A histidine, able both to pack and to hydrogen bond, sits among alanine, valine and leucine side chains on a helix of our target, dihydroneopterin aldolase from Sphingomonadaceae.

Here is the target: MPLQLKAAADRRPAAAVEPRRIEMTQKIIVRDIRLAADIGVYAHEIGRLQALTVHVALQVLAQKSDRLADTIDYNVIVAHASALATQRIDLIETFAQRLALACLDHPPVLEVEVQVEKPGALANGMASAQVVMKAL

And here is the nanobody we start from: QVQLVESGGGLVQPGGSLRLSCVASGFTVRDYNMNWFRQAPGKEREFVAGVAANTDYTYYADSVKGRFTVSRDDAKNTVYLQMNSLKPEDTGVYYCKRLDLDTFEQLWGQGTQVTVSS

Every structure and outcome is computed, a model's estimate of binding rather than a measurement. Numbering runs sequentially along each chain, and each step is compared with the parent, the best design so far.

We begin in the binder's CDR2, with threonine 55 to tryptophan. The starting design has no reliable placement on the target, so we cannot say what threonine touches. Predicted affinity decreases. The mutant is not reliably placed either, leaving no contacts to explain why.

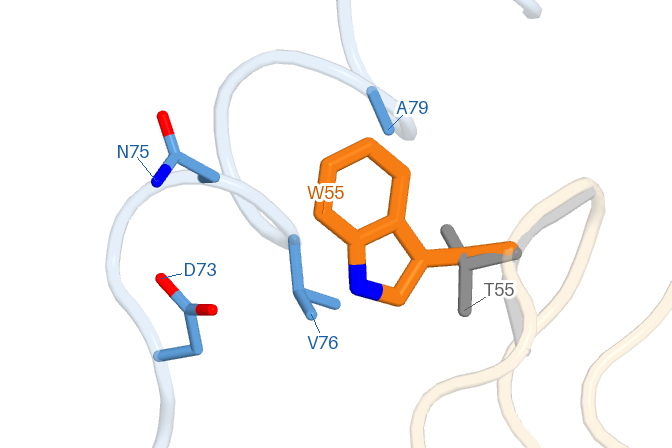
Threonine 55 to tryptophan, with the old binder overlaid on the new pose, the old side chain gray, the new orange, and target Asp73, Asn75, Val76 and Ala79 blue. Each close-up shows one of several predicted models, with close polar atoms joined by dashes; the discussion ignores those that don't recur across predictions.

Next we pair tyrosine 59 to isoleucine in CDR2 with leucine 101 to alanine in CDR3. This is a poorer predicted binder, its position still uncertain.

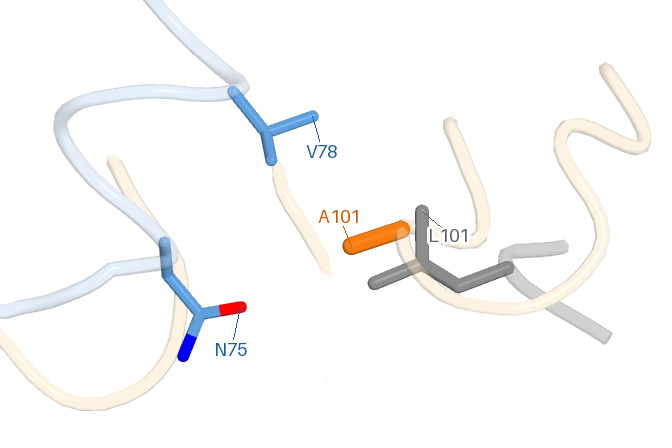
Leucine 101 to alanine, overlaid on the new pose, with target Asn75 and Val78.

Now take asparagine 54 to serine in CDR2, with leucine 101 to aspartate. The modelled interaction gets weaker, and no dependable pose emerges.

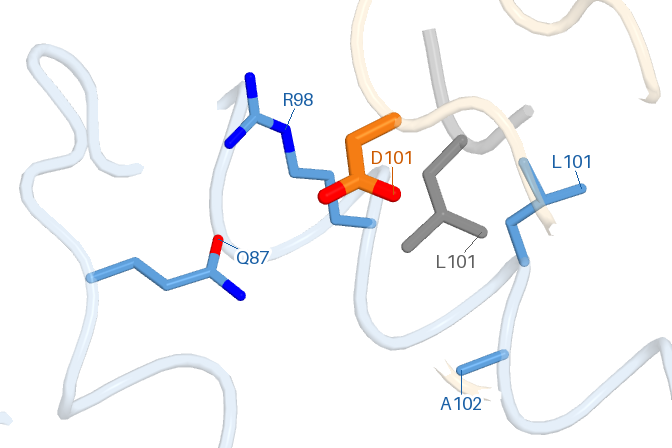
Leucine 101 to aspartate, with target Gln87, Arg98, Leu101 and Ala102.

Tyrosine 59 to phenylalanine removes a hydroxyl, while leucine 99 to methionine gives CDR3 a more flexible side chain. Together they are expected to reduce affinity, with the placement again unresolved.

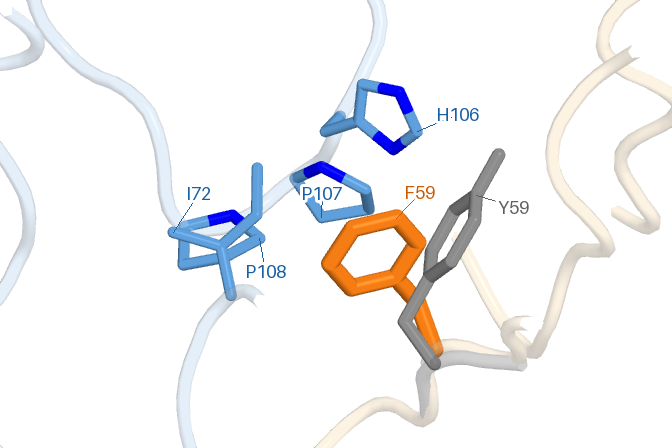
Tyrosine 59 to phenylalanine, overlaid on the new pose, with target Ile72, His106, Pro107 and Pro108.

What about asparagine 33 to proline in CDR1, with aspartate 102 to proline in CDR3? The result is inferior by the score. Prolines restrict loop shape, but without a trustworthy structure that explanation is a guess.

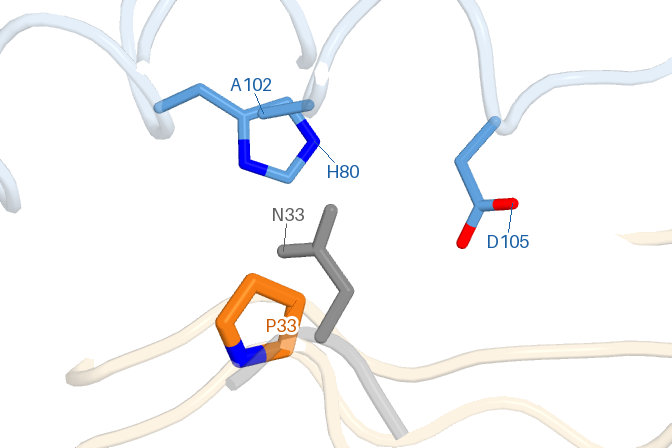
Asparagine 33 to proline, with target His80, Ala102 and Asp105.

Aspartate 31 to serine takes a charge off CDR1. Predicted affinity falls, for reasons the uncertain pose cannot reveal, and the starting design remains the parent.

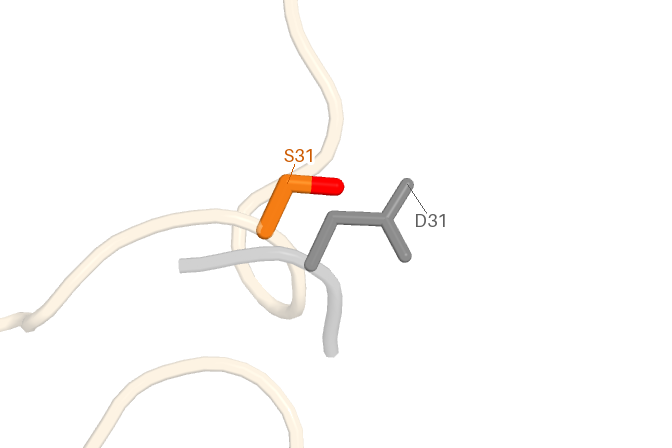
Aspartate 31 to serine, with no target residue near enough to draw.

Back in CDR2, we try alanine 52 to isoleucine, with the alanine's contacts unknown. Predicted affinity increases greatly, and this becomes the parent. The binder now has a well-defined pose, with Ile52 resting against the target's Ala79 and His80. The larger, branched hydrocarbon probably covers a patch of helix that a methyl group cannot.

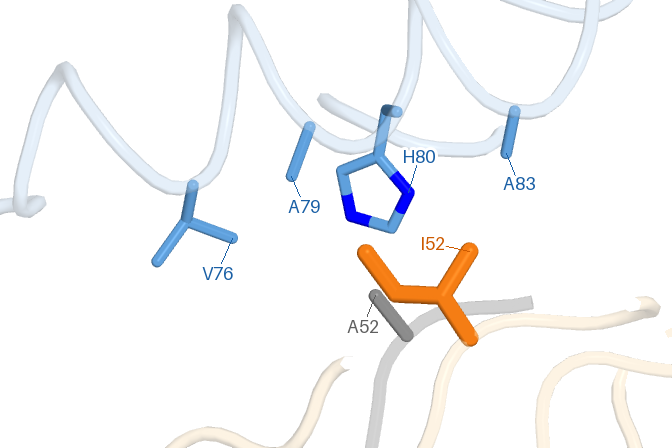
Alanine 52 to isoleucine, with target Val76, Ala79, His80 and Ala83.

The next step combines alanine 53 to glutamine in CDR2 with phenylalanine 104 to methionine in CDR3. The alanine grazes target Ala83, and the phenylalanine lies against target Gln97, Leu101 and Met133. The modelled interaction gets stronger, so both mutations carry forward. Gln53 brushes target Ala83, Leu84 and Gln87, while Met104 keeps the phenylalanine's partners except Gln97. Longer reach or a more adaptable fit might help, but we cannot separate the two.

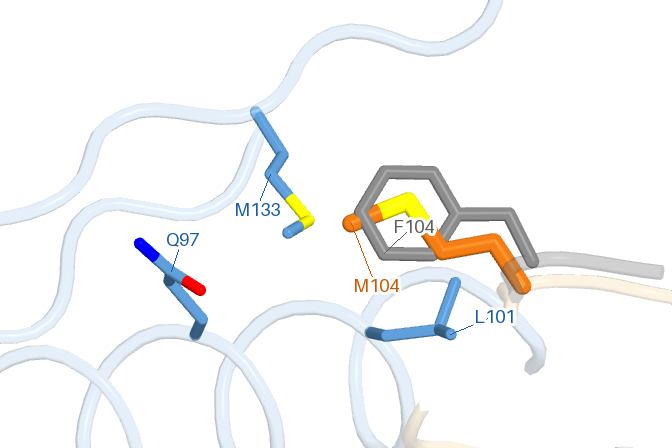
Phenylalanine 104 to methionine, with target Gln97, Leu101 and Met133.

Consider asparagine 33 to leucine with isoleucine 52 to tyrosine. The asparagine just reaches target His80 and Ala102, and the isoleucine sits on Ala79 and His80. The pair is expected to reduce affinity. Leu33 finds no lasting contact, while Tyr52 hydrogen bonds to target His80 and lies against it, Ala83 and Leu84. The binder shifts: its framework Phe47 trades target Pro107 for His106, and its Thr55 and Tyr57 lose target Ala83 and Val76, respectively. Despite some new contacts, the bulky ring may be displacing a better arrangement.

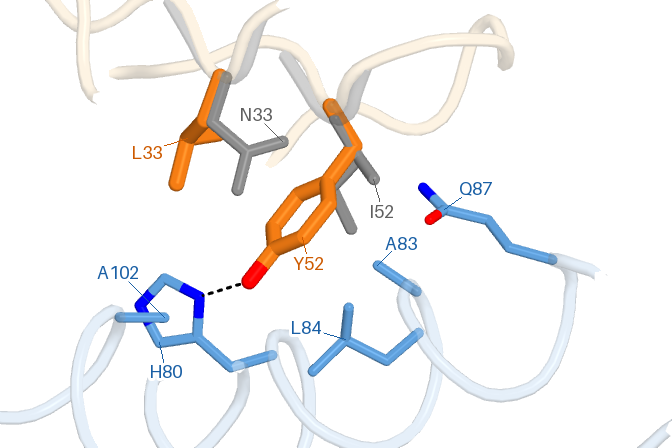
Isoleucine 52 to tyrosine and asparagine 33 to leucine, overlaid on the new pose, with target His80, Ala83, Leu84, Gln87 and Ala102.

Now leucine 101 to valine, alone. This binder leucine nestles against Arg98, Leu101 and Ala102 on a second target helix. Predicted affinity drops sharply. The binder adopts a different pose, where Val101 only skims target Arg34. Valine is shorter and branches nearer the backbone, so it probably cannot anchor CDR3 as leucine does.

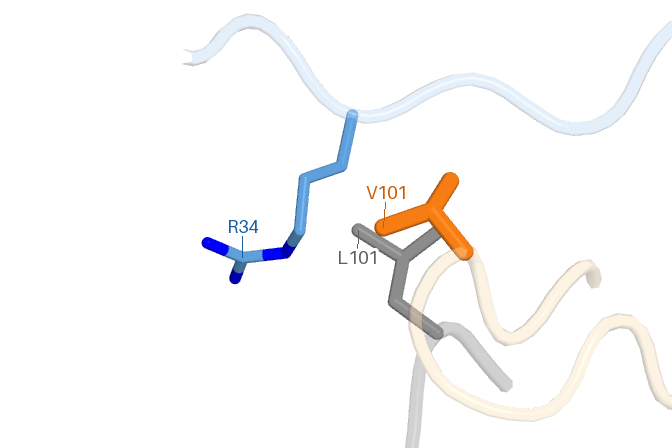
Leucine 101 to valine, overlaid on the new pose, with target Arg34.

In CDR1, we combine tyrosine 32 to asparagine with asparagine 33 to isoleucine. The tyrosine has no consistent partner, and Asn33 lightly touches target His80 and Ala102. This is a better predicted binder, and our new parent. Asn32 also lacks a steady contact, but Ile33 settles against target Ala102. That nonpolar contact is a plausible reason, though neither mutation is tested alone.

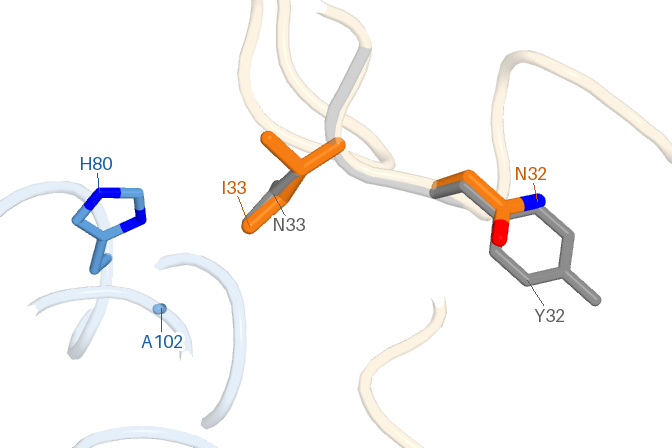
Asparagine 33 to isoleucine and tyrosine 32 to asparagine, with target His80 and Ala102.

Aspartate 31 to serine returns, now with glutamine 106 to asparagine in CDR3. The aspartate has no stable contact, and the glutamine grazes target Asp105. Predicted affinity is essentially unchanged, so the parent stays. The replacements make equally little contact, suggesting that both positions are peripheral.

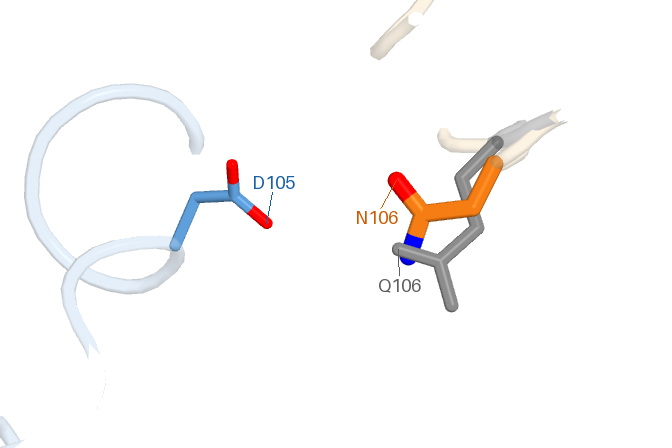
Glutamine 106 to asparagine, with target Asp105.

Suppose we make two reversions, isoleucine 33 to asparagine and glutamine 53 to alanine. The isoleucine rests on target Ala102, and the glutamine brushes Ala83, Leu84 and Gln87. The modelled interaction gets much weaker. Asn33 only skims target His80 and Ala102, and Ala53 just reaches Ala83. At least one of the larger side chains apparently matters, perhaps by filling space at the interface.

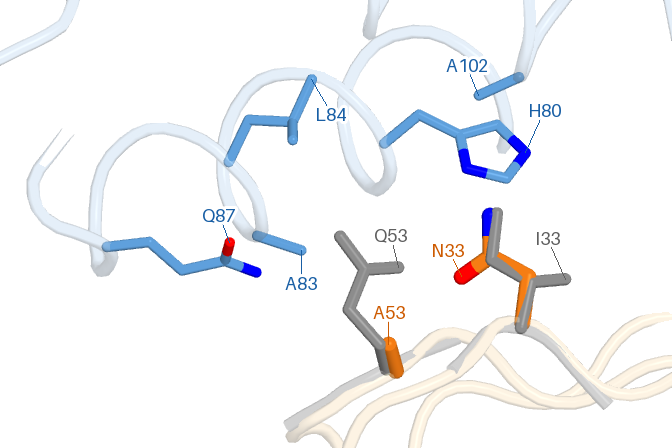
Isoleucine 33 to asparagine and glutamine 53 to alanine, with target His80, Ala83, Leu84, Gln87 and Ala102.

Next come glutamine 53 to methionine and, in CDR3, aspartate 100 to tryptophan. The glutamine has those same light contacts, and the aspartate grazes target Leu101. By the score, this design is inferior. Met53 has no steady partner, and Trp100 still only grazes that leucine. Contacts appear elsewhere, but binder Tyr57 loses target Val76, and binder Asp102 loses its salt bridge to target Arg98. Those losses may outweigh the gains.

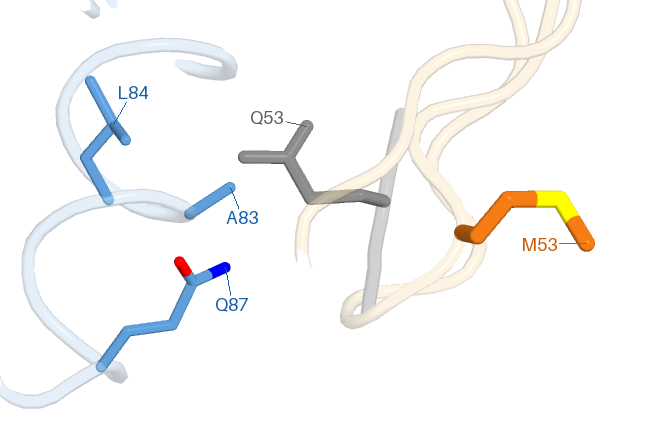
Glutamine 53 to methionine, with target Ala83, Leu84 and Gln87.

Now isoleucine 52 to aspartate, with leucine 101 to glutamine. On the target, the isoleucine covers Ala79 and His80, and the leucine covers Arg98, Leu101 and Ala102. We get a far poorer predicted binder. Yet both replacements keep some packing and add hydrogen bonds, Asp52 to target His80 and Gln101 to the backbone of target Arg98. Burying polar groups means stripping away their water, a cost these bonds probably fail to repay.

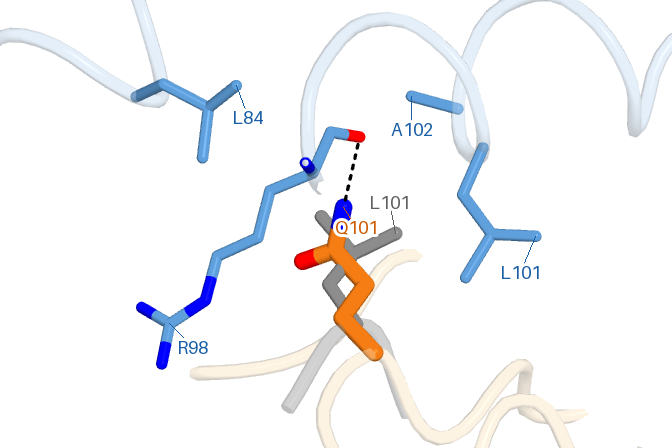
Leucine 101 to glutamine, with target Leu84, Arg98, Leu101 and Ala102.

Then we try glutamine 53 to glutamate with aspartate 102 to glutamate. The glutamine skims target Ala83, Leu84 and Gln87, and the aspartate pairs with Arg98. Predicted affinity holds about level, and we keep the parent. Glu53 hydrogen bonds to target Gln87, while Glu102 lies against Arg98 without the salt bridge, and binder Met104 loses target Met133. Gains and losses may cancel.

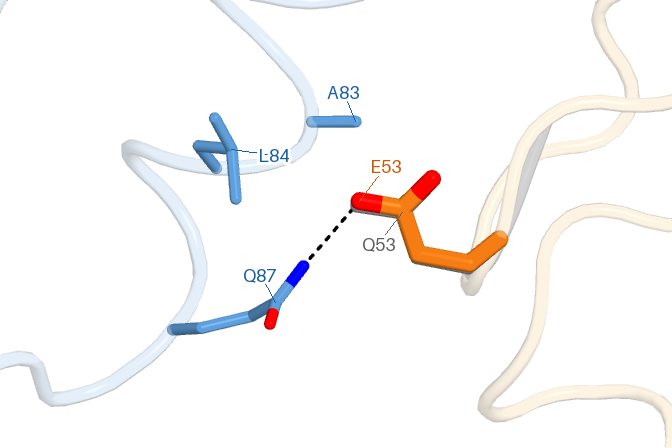
Glutamine 53 to glutamate, with target Ala83, Leu84 and Gln87.

Glutamine 106 to histidine changes a side chain that just reaches target Asp105. The modelled interaction is about as strong as before, and the parent stands. The histidine's contact is equally faint, probably too marginal to matter.

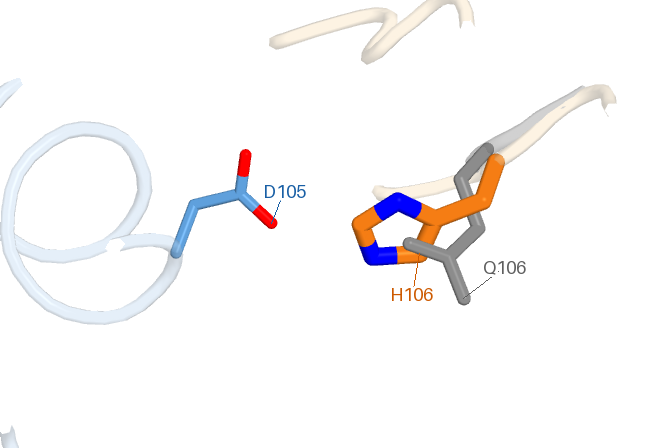
Glutamine 106 to histidine, with target Asp105.

The best design overall therefore carries tyrosine 32 to asparagine, asparagine 33 to isoleucine, alanine 52 to isoleucine, alanine 53 to glutamine and phenylalanine 104 to methionine. It is a far better predicted binder than the start, with a confidently modelled interface.

Here is its sequence: QVQLVESGGGLVQPGGSLRLSCVASGFTVRDNIMNWFRQAPGKEREFVAGVIQNTDYTYYADSVKGRFTVSRDDAKNTVYLQMNSLKPEDTGVYYCKRLDLDTMEQLWGQGTQVTVSS

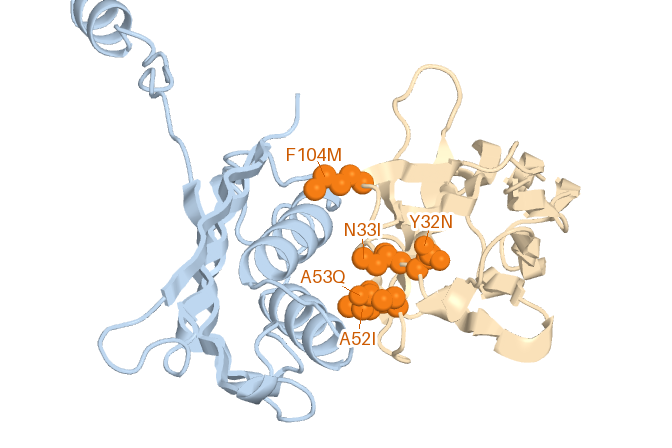
The whole final complex, with the target pale blue, the binder pale orange and the side chains that differ from the start as orange spheres.

So what does this target want? The predictions favor well-fitted nonpolar side chains across two helices. On one, binder Ile52 covers target Ala79 and His80, flanked by binder Thr55, Tyr57 and Tyr59. On the other, binder Leu101 meets target Arg98, Leu101 and Ala102, supported by binder Ile33, Leu99 and Met104. Complementary charges accompany this packing, binder Lys97 with target Asp105 and binder Asp102 with target Arg98, while framework Phe47 and Asp62 rest on target loops. Binder position 53 seems to suit a long polar side chain that reaches target Gln87.

The predictions argue against shortening binder Leu101 to valine. From paired mutations, they also caution against tyrosine at 52, and against trading the hydrocarbons at 52 and 101 for polar groups, even ones that make hydrogen bonds.